The starting design is a nanobody of 112 residues, modelled against an ABM domain-containing protein from Methanobacteriaceae. It sits across a helical face of the target and reaches onto a neighboring loop and strand.

Target sequence: MIIVNATITAKPGKRDELISKSQDLIKATRLEPGCISYNLYASTEDEDALVMIEQWENKEVLDTHMQTEHFKAFGVAIGDILAEELGIDLYSAEKV

Starting nanobody: EVQLVESGGGLVQAGGSLRLSCVASGIGASLSFMAWYRQPPGNERDWVATIIGRLVTYADSVKGRFTVSRDNAKNTLYLQMNSLEPEDTATYYCWDVLKDIWGQGTLVTVSS

The two are predicted to dock like this:
């Protein structure tokens, strides 16, 4: 199983816009074969900080996800409202 | 505004190697979410590889032969192409996904 923590920092005042622009991505991604879970979370302590926590069956289905039209469209849509580069952490994991 | 300039294309014999460069310049230039595409003569652009942070993914047709790397100090994305085949003949483009900006392309011709 692959776990992805994608840290997203919005520009001040852009958090709700980022959440709104993520909805089509989330909905479409959950329908992809091999997507176990795909959820966006907002920090309770930093109003500009969000994380997408993702679970994928393997690296191959994650690779397929990154070439989808909904993933590319999301990248284009949020480019103007990010304060920092995306933080991507990848883990190979098993549930204990 | 950000500009992308590809270079390193040329004529190479089958089995050969080339390294392409994509130099990003301008205010806000970043290599955090980039892709390589190629357009064979008379065809549509095909996806080659994507890099997000440290994660790199490749099209099946280039896995094991092509490698993406980057030098953040030079704001340069690289595509190392080994074991080139005539089917790899195309104009190669880099794409900044977050800014939706494409380079002008660099032509690679692979002869038999």
């Amino acid at each position: 199983m692959i776990i992805v923590n994608a840290t997203i920092t919005a520009k001040p005042g852009k958090r709700d816009e980022l959440i709104s622009k993520s909805q089509d991505l989330i909905k479409a991604t959950r329908l992809e074969p091999g997507c176990i879970s795909y959820n966006l979370y907002a920090s309770t302590e930093d109003e500009d900080a969000l994380v997408m926590i993702e679970q994928w069956e393997n690296k191959e289905v994650l690779d397929t996800h990154m070439q989808t039209e909904h993933f590319k469209a999301f990248g284009v849509a949020i480019g103007d409202i990010l304060a920092e580069e995306l933080g991507i952490d990848l883990y190979s994991a098993e549930k204990v | 505004e950000v500009q992308l300039v590809e270079s390193g294309g040329g004529l190479v014999q089958a089995g050969g190697s080339l390294r392409l460069s994509c130099v990003a310049s301008g205010i806000g230039a970043s290599l955090s979410f980039m892709a390589w595409y190629r357009q064979p003569p008379g065809n549509e652009r095909d996806w080659v590889a994507t890099i997000i942070g440290r994660l790199v993914t490749y099209a099946d047709s280039v896995k094991g032969r092509f490698t993406v790397s980057r030098d953040n100090a030079k704001n340069t994305l690289y595509l190392q192409m080994n074991s080139l085949e005539p089917e790899d003949t195309a104009t190669y483009y880099c794409w900044d996904v977050l800014k939706d900006i494409w380079g002008q392309g660099t032509l690679v011709t692979v002869s038999s």

The structures and binding effects described here all come from computer models, and none has been measured. Numbering runs sequentially along each chain, not by an antibody scheme.

In the nanobody's CDR2, I52, L55 and T57 gather around target M66, with L55 extending to target K59 and L90. In CDR3, W95, V97, L98 and D100 follow the target from K72 to L82. CDR1 places F33 against target F71, and S30 and S32 beside target E85. From the framework, Y37 hydrogen bonds to target K72 and W47 rests on target Q67. Each trial mutates the working design, meaning the best nanobody so far, and is compared with it.

What does I52V + V97I do to the starting design? The predicted effect is positive, and both mutations are kept. The shorter V52 still meets target M66 and I88 and adds F71, while the longer I97 reaches target K72 as well as G75. Nanobody S30 loses its hydrogen bond to target E85. Hydrophobic bulk may now be better distributed, though either mutation could account for the gain.

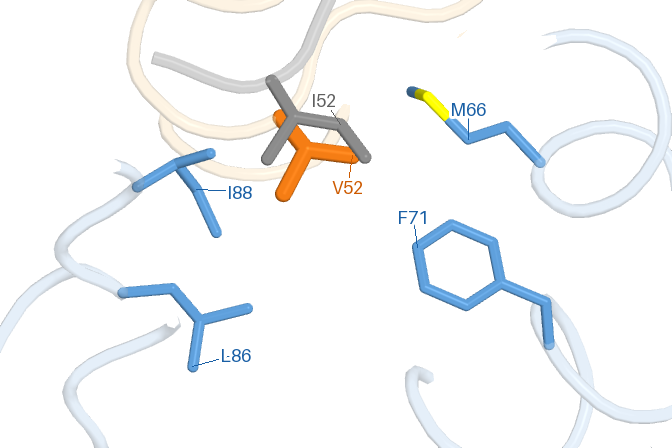
I52V beside target M66, F71, L86 and I88, with the old side chain in gray, the new one in orange and target residues in blue. Here and below, any dashes link polar atoms that lie close in one sampled model; the text goes by what most predictions agree on, which may be fewer bonds.

How does S32N + K99I fare? Computed binding goes down, so the working design stays. N32 keeps the serine's contact with target E85 and adds both packing and a backbone hydrogen bond at target L86. In CDR3, K99 only brushed target G79 and D80, and I99 has no consistent partner. Losing a positive charge near an aspartate may matter, but the contacts do not settle the cause.

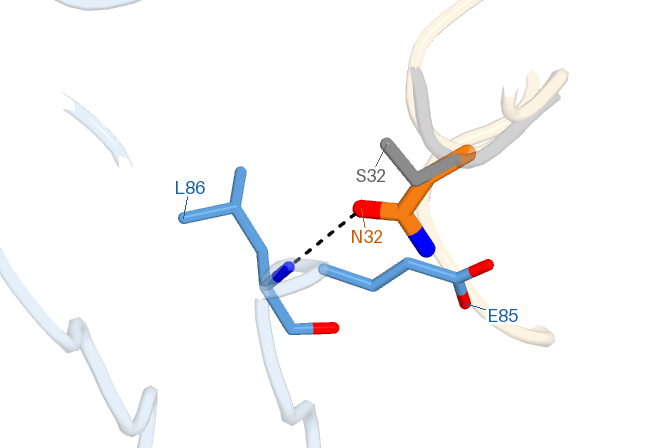
S32N with target E85 and L86.

What follows from T50I + L98A? The pair is computed to be unfavorable and is dropped. In CDR2, I50 lies against target M66, which the threonine only grazed. However, L98 covered target G75, G79 and L82, and alanine scarcely reaches the two glycines. Glycines leave a helix surface open to an incoming side chain, and a methyl group may be too small to use that space.

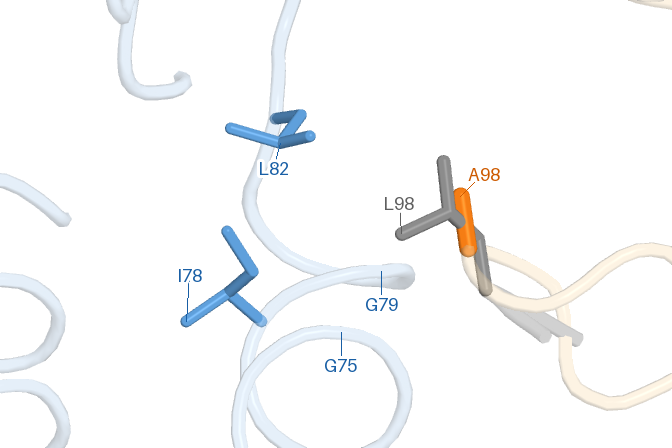
L98A with target G75, I78, G79 and L82.

What happens when I97L + L98I swaps two CDR3 neighbors? The predicted effect is strongly negative, and the swap is discarded. Before it, I97 lay on target K72 and G75, and L98 on target G75, G79 and L82. Afterward, the model cannot place the nanobody reliably. Leucine and isoleucine differ only in where they branch, which suggests that shape matters along this helix.

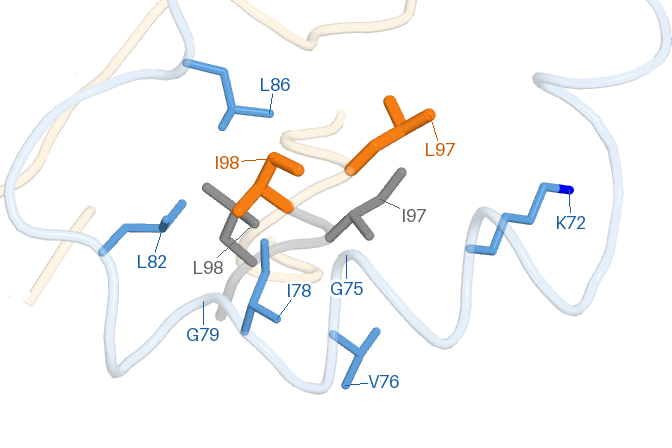
L98I and I97L with target K72, G75, V76, I78, G79, L82 and L86.

Where does G53P + I97L rank? Far lower than the working design, which is retained. G53 in CDR2 had only a glancing contact with target L86, and I97 lay on target K72 and G75. The variant has no dependable binding position to inspect. Proline may restrict a turn that needs glycine's flexibility, but I97L, shared with the previous trial, is also a suspect.

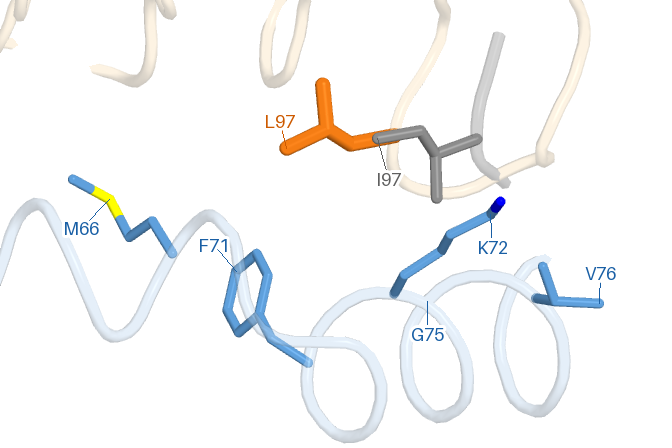
I97L with target M66, F71, K72, G75 and V76.

What is the effect of S32A + L98V? It is predicted to be highly deleterious, and neither mutation is kept. Alanine removes the hydroxyl beside target E85, while valine shortens the side chain that spanned target G75 to L82. The modelled placement is again uncertain, so no new contacts are available to explain the drop.

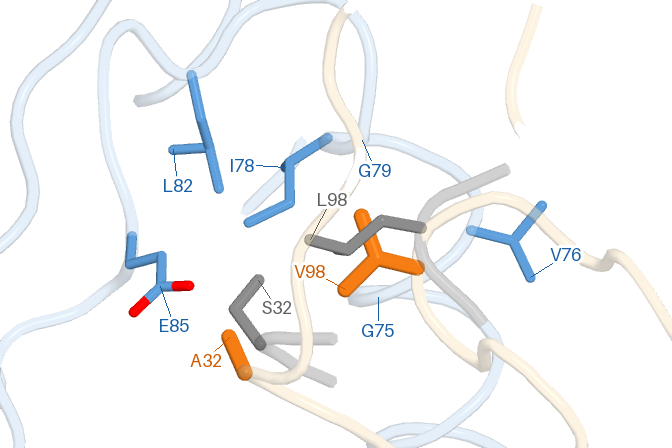
L98V and S32A with target G75, V76, I78, G79, L82 and E85.

And R54Y + L98V? This variant ranks lower and is set aside. R54 in CDR2 formed a salt bridge with target D89, whereas tyrosine finds no lasting contact. V98 retains only target G79. Nanobody F33 gains target L86, but W95 and I97 come away from target K72, and D100 from target V76. A looser hold by CDR3 plausibly contributes.

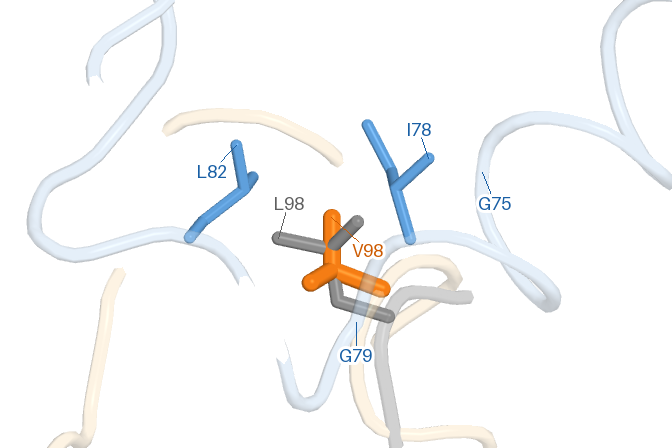
L98V with target G75, I78, G79 and L82.

What does R54I + I97Q change? The pair is predicted to be roughly neutral and is not adopted. I54 gives up the salt bridge to target D89 and only skims target I88 and L90. Q97 leaves target G75 but stays against K72 and hydrogen bonds to its backbone. Nanobody F33 gains target L86, while W95 loses target K72. Either the salt bridge is worth little or the gains offset its loss.

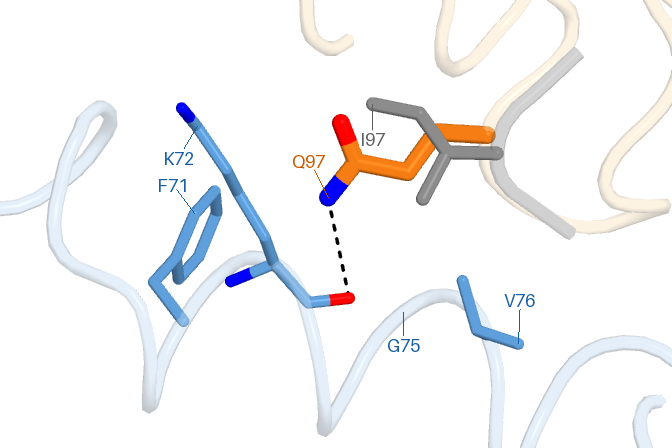
I97Q with target F71, K72, G75 and V76.

How does T57I + L98N compare? Computed binding goes up sharply, and this becomes the working design. I57 loses the threonine's hydrogen bond to target D63 but still lies against D63 and M66. N98 gives up target L82, stays on G79 and hydrogen bonds to the backbone of G75. Elsewhere, nanobody W47 gains a hydrogen bond to target Q67, and V52 loses target M66. A small amide seems well suited to the exposed backbone of a glycine, although its contribution is not separated from that of I57.

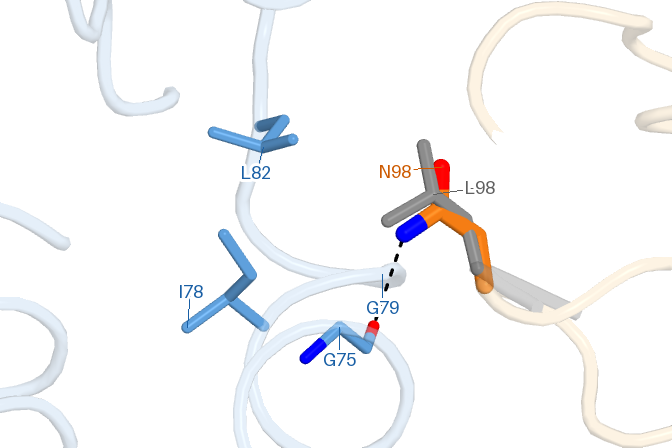
L98N with target G75, I78, G79 and L82.

What comes of I57D + N98Y? The combination is computed to be very unfavorable and is dropped. D57 loses target M66 and puts a negative charge close to target D63, where repulsion is likely. Y98 covers target G75, G79 and L82, much as leucine did, but lacks the backbone hydrogen bond. Nanobody W47 also loses its bond to target Q67. Both mutations may share the cost.

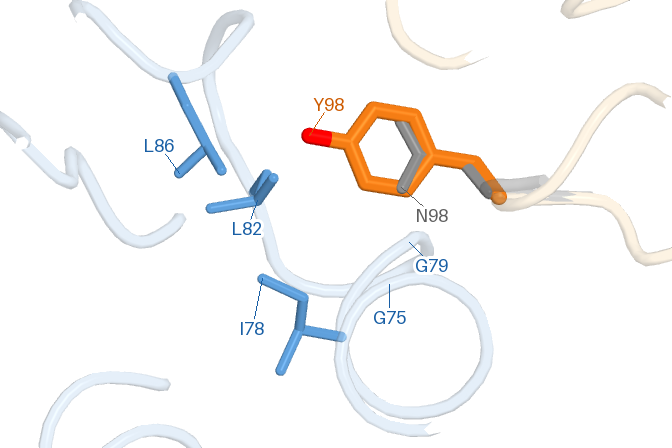
N98Y with target G75, I78, G79, L82 and L86.

What does I57A do by itself? It is predicted to be beneficial and is carried forward. Alanine meets target D63 and M66 just as isoleucine did, so the extra bulk appears unnecessary. Nanobody R54 now rests on target I88, although W47 loses its hydrogen bond to target Q67. The smaller side chain may let CDR2 settle more comfortably.

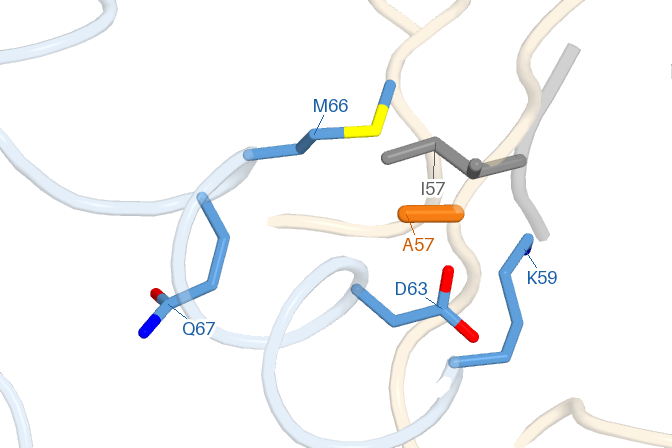
I57A with target K59, D63, M66 and Q67.

How does the design respond to L55I + D100I? It ranks much lower, and the working design stands. L55 sat among the hydrophobic target residues L62, M66, I88 and L90, while D100 lay on target V76. No trustworthy arrangement emerges for the variant. Altered branching in the hydrophobic patch or the loss of a charge from CDR3 could be responsible.

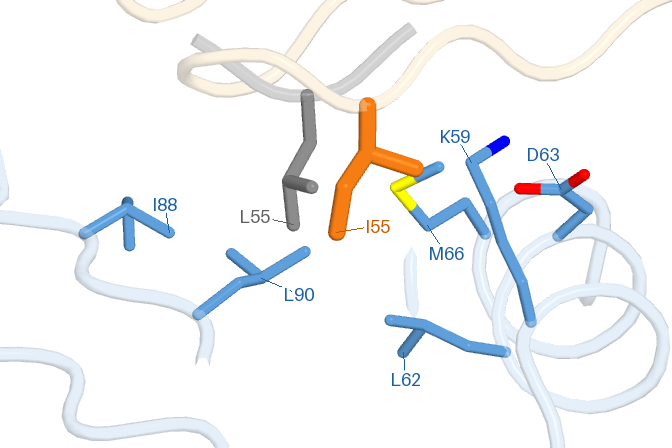
L55I with target K59, L62, D63, M66, I88 and L90.

What about V52I + V56T, both in CDR2? The predicted effect is negative, so both are left behind. V52 touched target F71, L86 and I88, but the restored isoleucine keeps only L86. Position 56 goes from faint contacts with target K59, D63 and M66 to a hydrogen bond from its backbone to K59. Nanobody I97 loses target K72. Together with the first trial, this suggests that valine fits position 52 better, though neither trial isolates it.

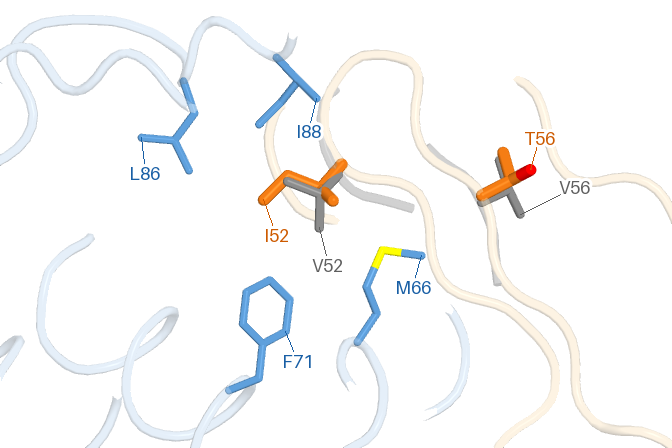
V52I and V56T with target M66, F71, L86 and I88.

What does T50S do alone? Computed binding goes down, and threonine stays. Both side chains make only marginal contact with target M66, so the contacts do not explain the result. Threonine's extra methyl group may help support the shape of CDR2.

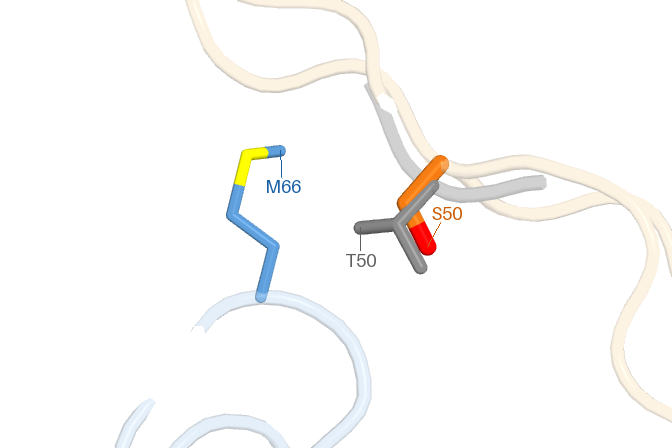
T50S with target M66.

Where does S32F + L55I land? It ranks lower and is not kept. F32 adds target L86 to the serine's contact with E85, and nanobody S30 regains its hydrogen bond to E85. Meanwhile, I55 holds target M66, I88 and L90 but misses L62, and nanobody R54 slips off target I88. Leucine, which branches farther from the backbone, may reach deeper into this patch, though the phenylalanine could also be costly.

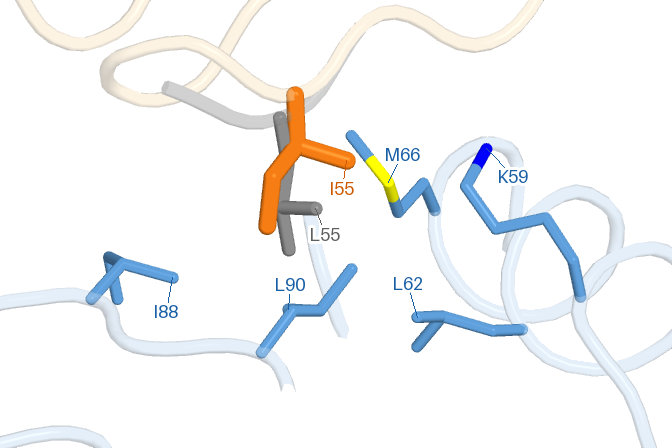
L55I with target K59, L62, M66, I88 and L90.

What is the result of S32G alone? It is computed to be favorable and joins the working design. Without a side chain, position 32 hardly meets target E85, yet nanobody R54 gains a hydrogen bond to the backbone of target I88. The benefit may be indirect, with extra room or flexibility in CDR1 letting CDR2 adjust.

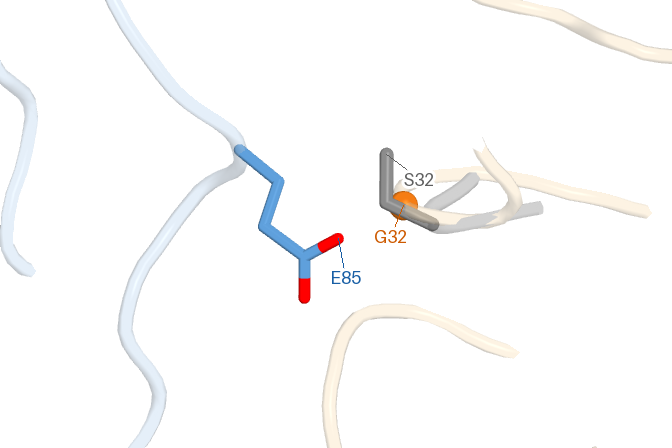
S32G with target E85.

That trial gives the best design of the run, which carries S32G + I52V + T57A + V97I + L98N. It ranks far higher than the starting nanobody, and its interface is predicted with confidence.

Final nanobody: EVQLVESGGGLVQAGGSLRLSCVASGIGASLGFMAWYRQPPGNERDWVATIVGRLVAYADSVKGRFTVSRDNAKNTLYLQMNSLEPEDTATYYCWDINKDIWGQGTLVTVSS

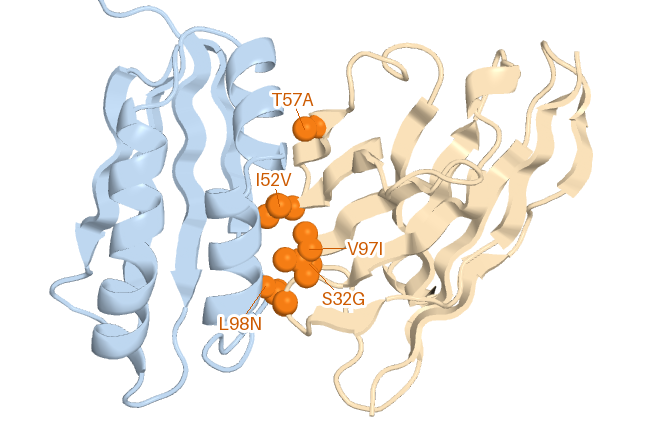
The whole final complex, with the target in pale blue, the nanobody in pale orange and the side chains that differ from the start as orange spheres.

On this target, the predictions favor well-fitted aliphatic side chains against the patch formed by L62, M66, F71, L86, I88 and L90. Nanobody V52 and L55 cover it, flanked by T50 and a small, uncharged A57. Along the target helix from K72 to G79, they favor nanobody I97 and an N98 that can bond to the backbone of target G75, with F33, W95 and D100 adding contact. Beside target E85, glycine is preferred to serine at nanobody position 32.

Polar contacts surround these surfaces in the final model. Nanobody Y37 bonds to target K72, R54 to the backbone of target I88, and the backbone of V56 to target K59. Framework residues K63 and R70 form salt bridges with target D63 and E85, respectively.

The predictions argue against serine at nanobody position 50. Less firmly, since these mutations came in pairs, they also disfavor an acid at 57 facing target D63, isoleucine at 52 or 55, leucine at 97, and alanine, valine, isoleucine or tyrosine at 98. Added contact is a poor guide by itself, as both mutations that improved the ranking on their own made a side chain smaller.